Researcher: The target is an XRE family transcriptional regulator from Haliangium ochraceum: MSRELATTIGNAVRDGRKAFGLTQEQAAERLDICVDYYGRVERGIAIPSVSMLRRLAVAFGLDGNVLLGLSDADLDTSA

The starting nanobody, numbered sequentially like the target, is: QVQLVESGGGSVQPGESLRLSCQASGRTFSIPVMAWYRQAPGKQRELVARINNVGLINYGDSAWGRFTISRDNTRNTVYLQMTSLNVEDTAVYYCNGIKYLTGGGSGIEEYWGRGTQVTVSS

Folding the sequences together gives this model.
Amino acid sequence: MSRELATTIGNAVRDGRKAFGLTQEQAAERLDICVDYYGRVERGIAIPSVSMLRRLAVAFGLDGNVLLGLSDADLDTSA
Amino acid sequence: QVQLVESGGGSVQPGESLRLSCQASGRTFSIPVMAWYRQAPGKQRELVARINNVGLINYGDSAWGRFTISRDNTRNTVYLQMTSLNVEDTAVYYCNGIKYLTGGGSGIEEYWGRGTQVTVSS
């Protein structure tokens, strides 16, 4: 559970960084955190706090469904 | 799906300015990352400028200092203000949009416009 979630968050964060054309160092600098910690988040090794997760989402324009890996099937209860 | 439609291209003389617009149409929503690329005849397509939905900007080398990207999220529109144009800026300018995919999977969905021609000649 937490390993799968950590990987899901890390993948979404990496996609956000790459979509904006940043290196990990540039992303870490913009977030004022060390690049080693940032890299561990992307690799699914570190699970960010709720506060840090919000900062990541704002920095890259990610929405919560993407960060949590929720599919349309997970969210579609009306079909 | 999403369609991107560029406008504002045309022919101008060196030193003049142009403003390009790109409107996202189809299902209304904010596109997280929008960008301008350009391709001159016989050259590879290159990044001009990129902007995300909170206003973070990344300029390509050839555009920095002369071009300004901006966006209006309520209209799903991105603009490129080009100043001090020169002959080397002659190209087809393409709008690009990136949407993040949901569903436990990483990945992106990328959209391209048909392009608008900018010609700078004396």
């Amino acid at each position: 559970m937490s390993r799968e979630l950590a990987t899901t968050i890390g993948n979404a964060v990496r996609d956000g960084r790459k979509a904006f054309g940043l290196t990990q160092e540039q992303a870490a600098e913009r977030l004022d955190i060390c690049v080693d910690y940032y890299g561990r988040v992307e690799r699914g090794i570190a699970i960010p706090s709720v506060s840090m997760l919000r900062r990541l989402a704002v920095a890259f324009g990610l929405d919560g469904n993407v960060l949590l890996g929720l599919s349309d099937a997970d969210l579609d209860t009306s079909a | 799906q999403v369609q991107l439609v560029e406008s504002g291209g045309g022919s101008v003389q060196p030193g003049e300015s142009l403003r390009l617009s790109c409107q996202a149409s189809g299902r209304t929503f904010s596109i997280p990352v929008m960008a301008w690329y350009r391709q001159a005849p016989g050259k590879q397509r290159e990044l001009v400028a990129r902007i995300n939905n909170v206003g973070l900007i990344n300029y390509g080398d050839s555009a920095w200092g002369r071009f300004t990207i901006s966006r209006d999220n309520t209209r799903n529109t991105v603009y490129l203000q080009m100043t001090s144009l020169n002959v080397e800026d002659t190209a087809v300018y393409y709008c690009n949009g990136i949407k993040y995919l949901t569903g436990g999977g990483s990945g992106i969905e990328e959209y391209w416009g048909r392009g608008t021609q900018v010609t700078v000649s004396s």

Modeller: All structures and binding outcomes here come from prediction, not measurement.

Researcher: The first trial swaps P32->N in the binder's CDR1 and I98->V in CDR3. What happens?

Modeller: Predicted binding is weaker. Neither design has a reliable placement on the target, so contacts offer no explanation. The starting design remains the template, the best so far.

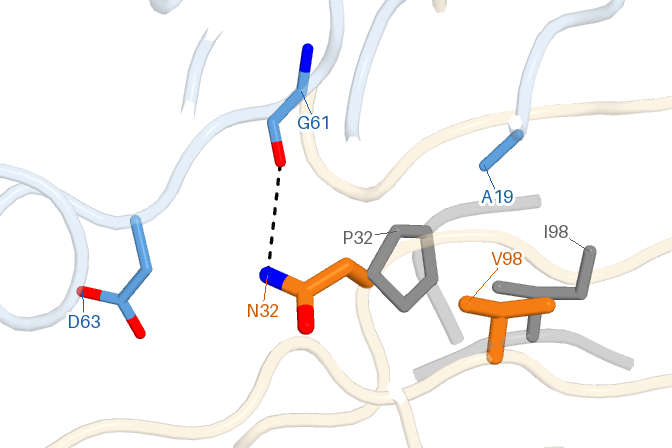
P32->N and I98->V with target A19, G61 and D63; close-ups show old side chains gray, new ones orange and target residues blue. Throughout, dashed lines are the polar contacts of just the one model drawn; the text goes by what most predictions agree on, which may be fewer bonds.

Researcher: What about N53->L and V54->W in CDR2, with I98->V?

Modeller: Computed binding goes down. Again there is no trustworthy pose to interpret, and the swaps are dropped.

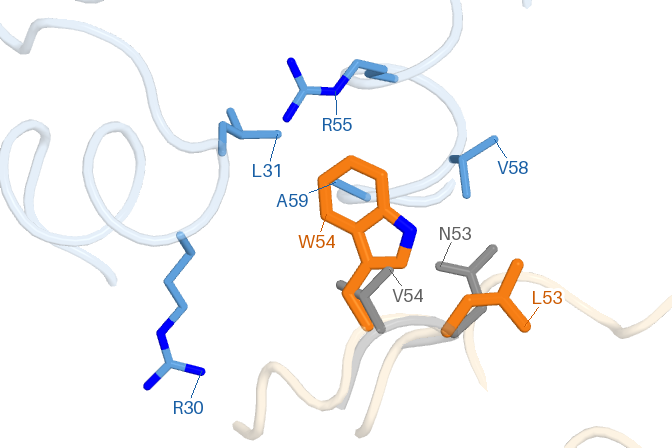
V54->W and N53->L with target R30, V58 and A59, the old binder overlaid on the new pose.

Researcher: And V54->W with N58->D, both in CDR2?

Modeller: Predicted affinity increases, and a defined pose emerges. The binder's W54 rests against target V58 and G61 and hydrogen-bonds to the L62 backbone, while its D58 forms a salt bridge with target R30. A broad ring and a complementary charge plausibly anchor CDR2, though their contributions can't be separated. This becomes the template.

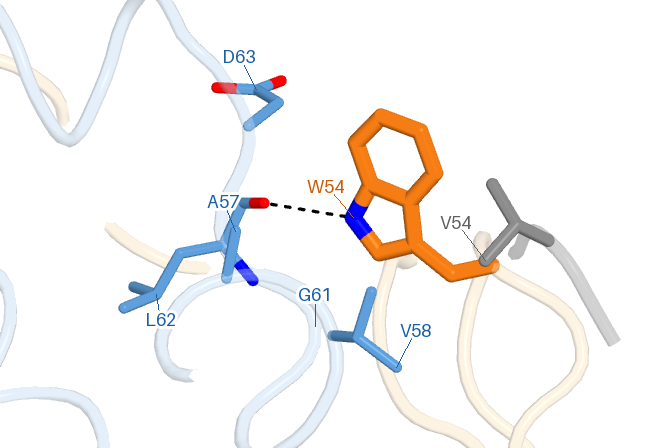
V54->W with target A57, V58, G61, L62 and D63, the old binder overlaid on the new pose.

Researcher: Next come W54->V, L56->T and, in CDR3, T102->S.

Modeller: Predicted binding is much weaker, and the pose becomes uncertain. In the template, besides W54's contacts, L56 lies against target A59, and T102 touches target V66 and hydrogen-bonds to the L70 backbone. Each swap removes nonpolar surface, which may be the shared cost. The template stands.

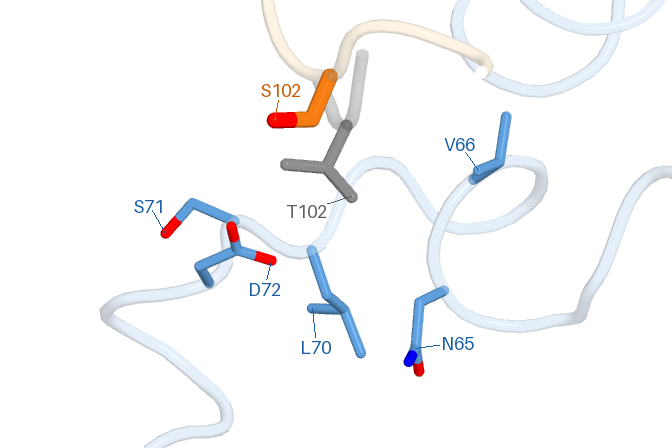
T102->S with target N65, V66, L70, S71 and D72, the variant overlaid on the earlier pose.

Researcher: How do N53->Y and the CDR3 swap G107->H fare?

Modeller: Computed binding drops sharply, leaving no dependable pose, so neither is kept. The template's N53 sits against target G61, and its G107 backbone hydrogen-bonds to target D15. Rings may crowd these close approaches.

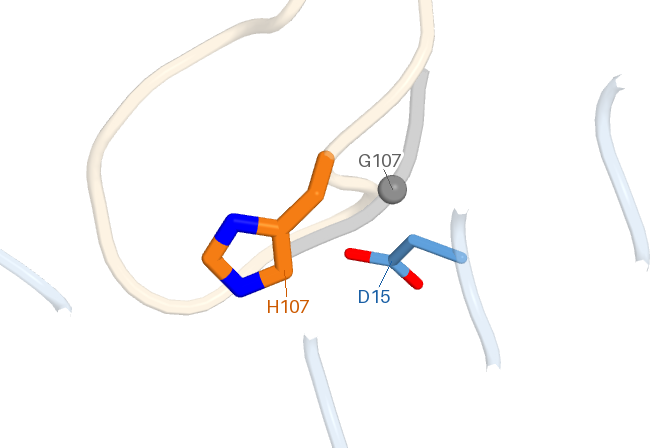
G107->H with target D15, the variant overlaid on the earlier pose.

Researcher: What of G104->P and S106->G in CDR3?

Modeller: The pair is predicted to be harmless, with binding about unchanged. Position 104 has no consistent target contact either way, and 106 only grazes target D15 as serine or glycine, so little seems at stake. The template stays.

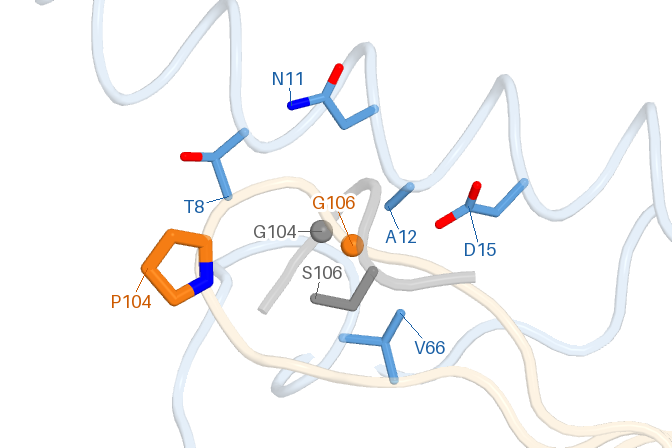
S106->G and G104->P with target T8, N11, A12, D15 and V66.

Researcher: Suppose P32->N comes with I108->L in CDR3?

Modeller: Predicted binding is stronger. P32 only brushed target G61, whereas N32 hydrogen-bonds to the G61 backbone and to D63; unlike proline, asparagine can donate hydrogen bonds to this target loop. L108 trades isoleucine's packing on target A19 for light touches on D15 and A19. N32 looks the likelier contributor, though it isn't isolated, and its earlier appearance was in a design without a settled pose. Both enter the template.

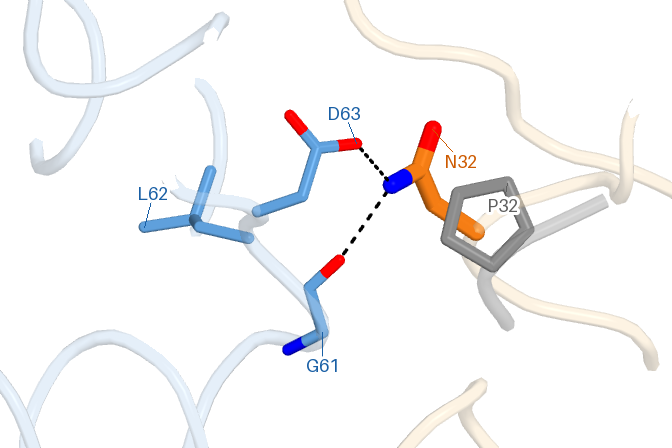
P32->N with target G61, L62 and D63.

Researcher: Now V33->A, L56->Y and Y100->F, one in each CDR?

Modeller: Predicted affinity decreases. The binder's F100 keeps tyrosine's packing against target D15, G16, A19, G61, L62 and V66 but loses the hydrogen bond to the F60 backbone. A33 still meets target F20, with less bulk, and Y56 adds packing and a hydrogen bond with target R30. The missing hydroxyl at 100 is a plausible cause, but all three go out together.

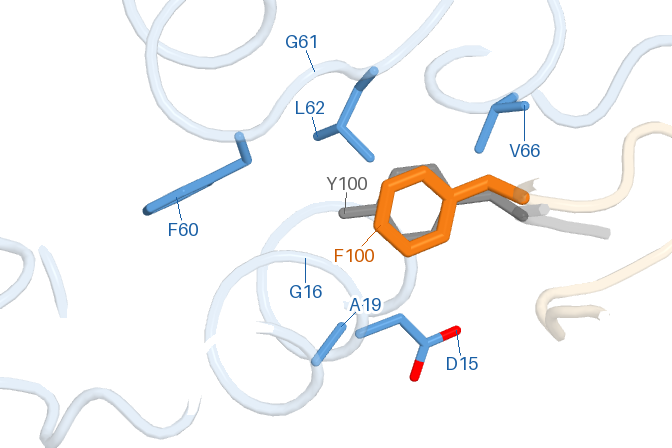
Y100->F with target D15, G16, A19, F60, G61, L62 and V66.

Researcher: What do T28->I in CDR1 and G105->R in CDR3 do?

Modeller: They are predicted to be helpful and join the template. Neither position contacts the target consistently, before or after, but the binder's G103 gains a backbone-to-backbone hydrogen bond with target L70. The effect may be indirect, through loop shape.

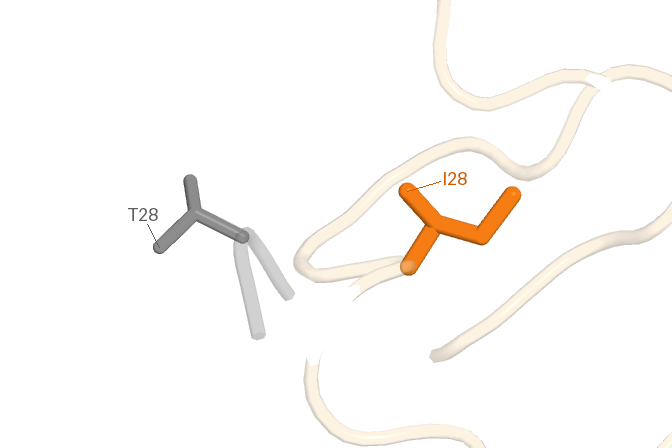
T28->I, the old binder overlaid on the new pose, with no target residue close enough to draw.

Researcher: And G103->Y, G104->A and L108->A, all in CDR3?

Modeller: Computed binding falls steeply, and no clear pose survives. In the template, G103 bonds to target L70, G104 skims T8 and G69, and L108 now rests on A19. Replacing the glycines may hinder the backbone's approach, while alanine at 108 offers less packing. None is retained.

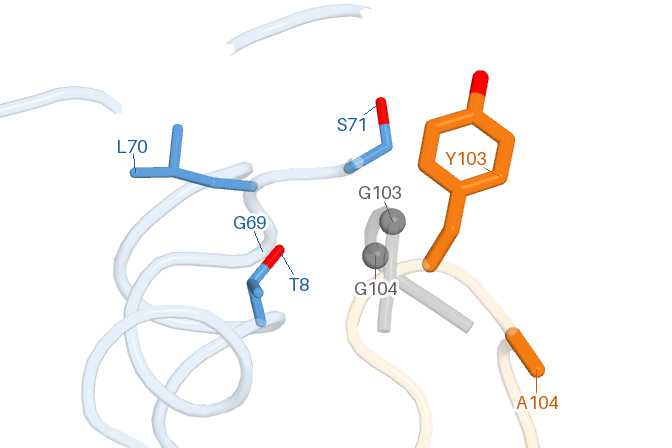
G103->Y and G104->A with target T8, G69, L70 and S71.

Researcher: How about D58->F, L101->A and S106->A?

Modeller: This set is predicted to be very harmful, with no reliable pose, and is discarded. Phenylalanine cannot make D58's salt bridge to target R30, which may matter most. The alanines also trim L101, lightly touching target V66, and S106, by now lying against target N11.

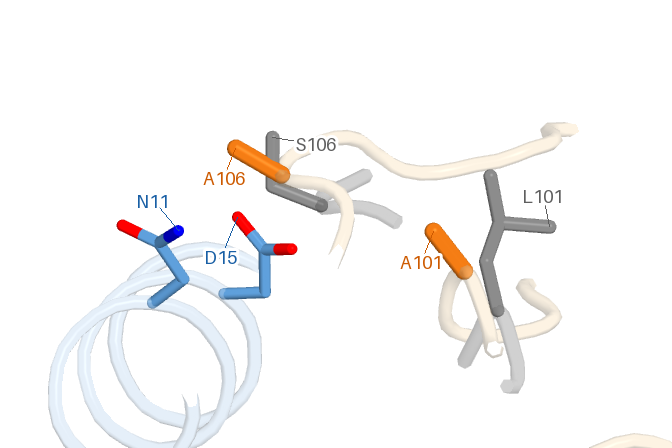
S106->A and L101->A with target N11 and D15.

Researcher: What follows from I98->F and G104->L?

Modeller: Predicted affinity decreases greatly. F98 packs against target A19 and F20, where isoleucine only grazed A19, and L104 loses glycine's light contacts. Elsewhere, binder W54 loses contact with target D63, Y100 with A19, and G103 its bond to L70. The added bulk seems to displace other contacts, so the template holds.

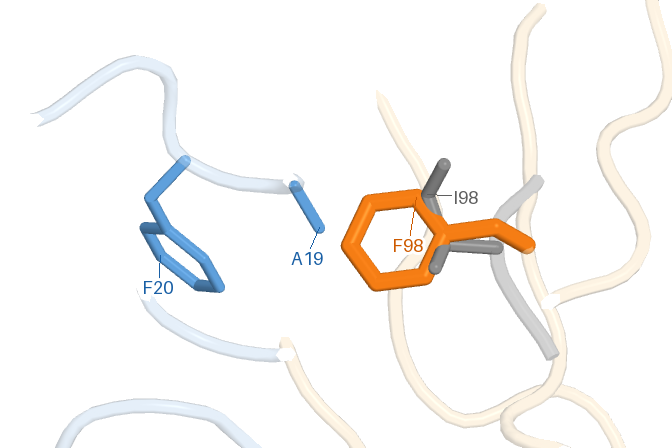
I98->F with target A19 and F20.

Researcher: Then N53->R with D58->N?

Modeller: Predicted binding is far weaker, and both are dropped. R53 stays against target G61 and adds a salt bridge to D63. N58 touches target F20 and hydrogen-bonds to R30, but the charge pairing is gone. Binder Y100 also leaves target G61, although W54, I98 and S106 gain contacts. Losing the R30 salt bridge may outweigh those gains, or arginine may shift the fit.

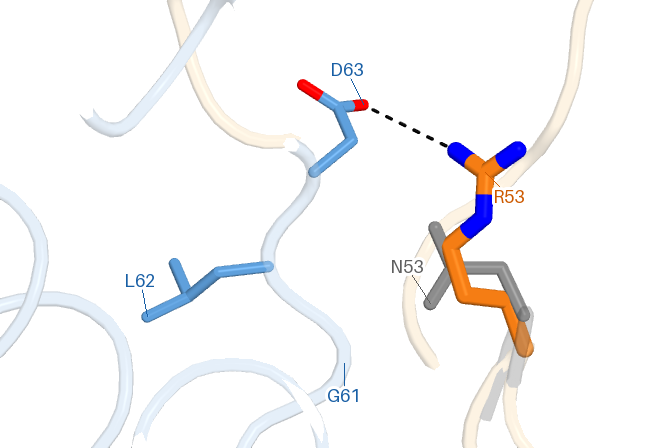
N53->R with target G61, L62 and D63.

Researcher: What about W54->A and Y100->S?

Modeller: Computed binding goes down heavily, with no convincing pose. The template's W54 covers target V58, G61 and D63 and hydrogen-bonds to the A57 and L62 backbones, while Y100 spans from target D15 to V66. Small side chains presumably leave these surfaces uncovered. Both rings stay.

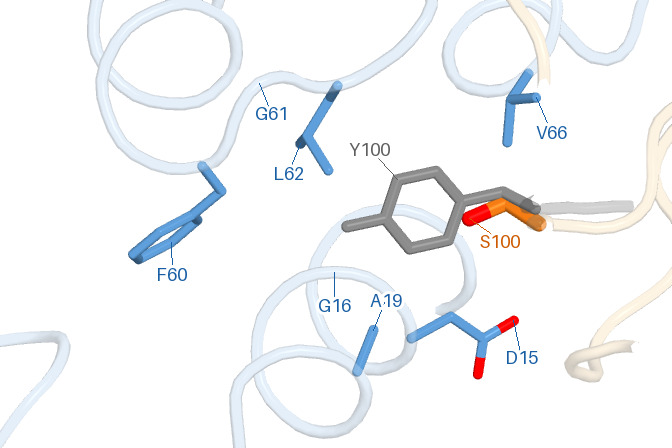
Y100->S with target D15, G16, A19, F60, G61, L62 and V66.

Researcher: And R50->W, L56->W and G103->F?

Modeller: Predicted affinity decreases steeply, the pose is lost, and the template is unchanged. Binder R50 lay against target F20, near the like-charged R30, but removing that charge doesn't rescue this combination. Large rings may not fit there, beside target A59, or where G103 meets L70.

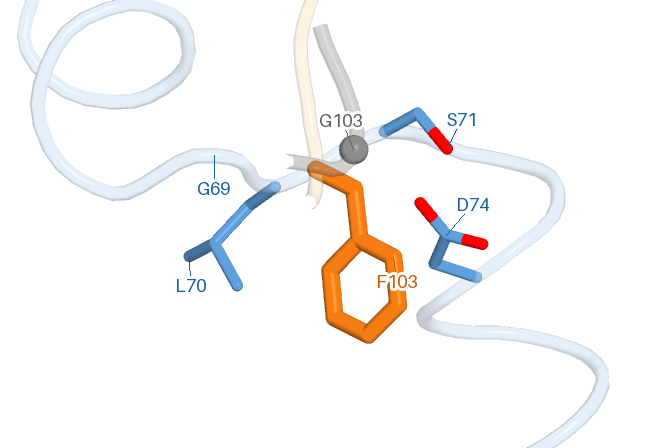
G103->F with target G69, L70, S71 and D74.

Researcher: How does Y100->H do alongside L101->F?

Modeller: Predicted binding is much weaker, with the placement unresolved. Histidine is shorter and more polar than tyrosine, so it may neither match its packing nor reach the target's F60 backbone. F101 also adds bulk where leucine just brushed target V66. Neither carries forward.

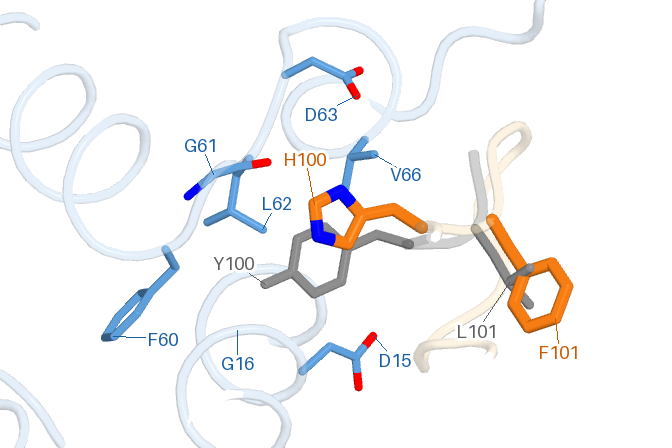
Y100->H and L101->F with target D15, G16, F60, G61, L62, D63 and V66, the variant overlaid on the earlier pose.

Researcher: What happens with N32->T and L56->K?

Modeller: Computed binding goes down a long way. T32 keeps the hydrogen bond to target G61 but merely touches D63. K56 exchanges leucine's contact with target A59 for V58 and brings positive charge near R30. Binder W54 and Y100 lose contact with target D63 and A19 respectively, despite gains at A57 and D15. The lost D63 hydrogen bond or charge repulsion could be responsible. The template stays.

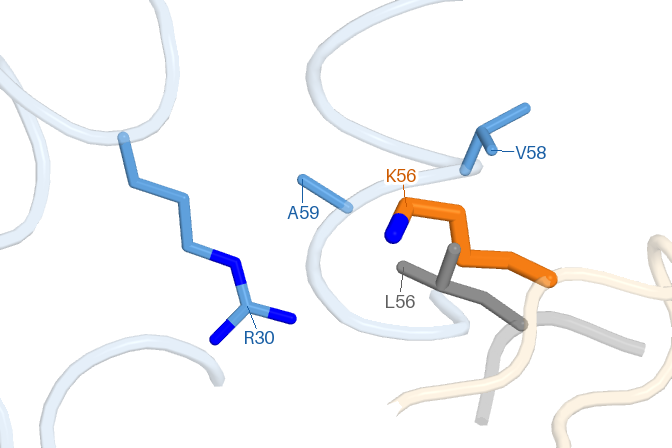
L56->K with target R30, V58 and A59.

Researcher: And Y100->N with T102->S?

Modeller: These are predicted to be strongly harmful, leaving no credible pose, and are set aside. Asparagine lacks tyrosine's broad face, and serine lacks the methyl of T102, which lies against target N65 and V66. Lost packing is the likely reason.

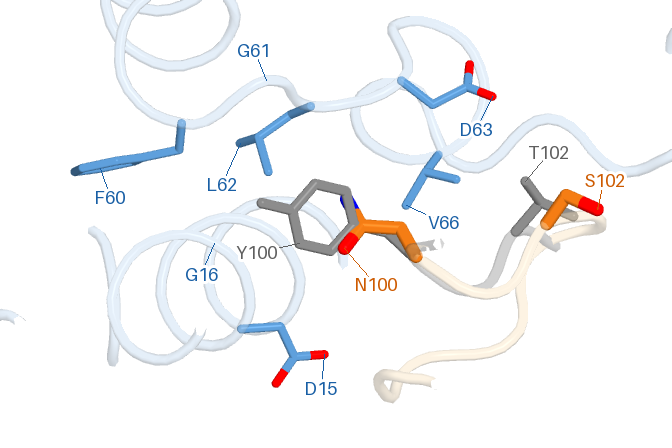
Y100->N and T102->S with target D15, G16, F60, G61, L62, D63 and V66.

Researcher: What about N52->T, W54->F and L56->K in CDR2?

Modeller: Predicted affinity increases, making this the template. F54 gives up tryptophan's hydrogen bonds but packs across target A57, V58, G61, L62 and D63. T52 stays against target G61 without asparagine's bond to the V58 backbone. K56 loses the contact with target A59 and again sits near R30. Ring fit may matter more here than hydrogen bonding, though no swap is isolated. Since K56 is tolerated, N32->T becomes the likelier culprit in its earlier pairing.

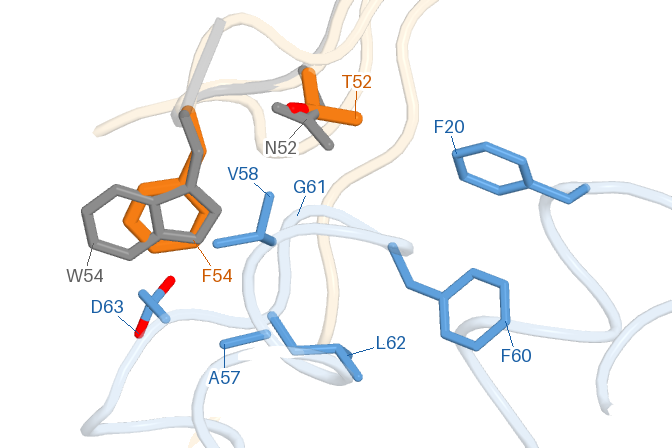
W54->F and N52->T with target F20, A57, V58, F60, G61, L62 and D63.

Researcher: Which design is best overall?

Modeller: That one, with a confident modelled interface and far stronger predicted binding than the start. It carries T28->I, P32->N, N52->T, V54->F, L56->K, N58->D, G105->R and I108->L: QVQLVESGGGSVQPGESLRLSCQASGRIFSINVMAWYRQAPGKQRELVARITNFGKIDYGDSAWGRFTISRDNTRNTVYLQMTSLNVEDTAVYYCNGIKYLTGGRSGLEEYWGRGTQVTVSS

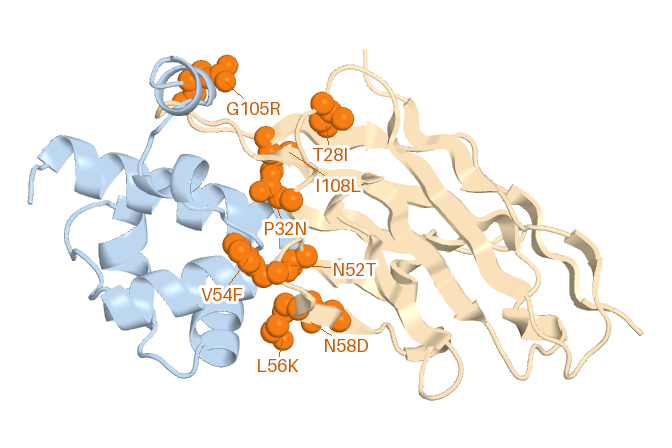
The final complex, target pale blue and binder pale orange, with side chains that differ from the start as orange spheres.

Researcher: So what does this target want from a binder?

Modeller: The predictions favor aromatic rings around the target's G61 loop: phenylalanine or tryptophan at binder 54, and tyrosine at 100, packing against the neighboring helices and hydrogen-bonding to the F60 backbone. They also favor asparagine at 32 for target G61 and D63, and aspartate at 58 opposite target R30.

Around these, the favored binder has V33 and R50 against target F20, modest nonpolar side chains at 98 and 108 against A19, threonine at 102 against N65 and V66, and glycines at 103 and 107, whose backbones bond to L70 and D15.

Most swaps come in groups, so individual lessons are inferences. The predictions argue against shrinking 54 or 100 to small side chains, removing the charge at 58, or adding bulk at 53, 98, 103 and 107, and extra local contacts need not improve the whole fit.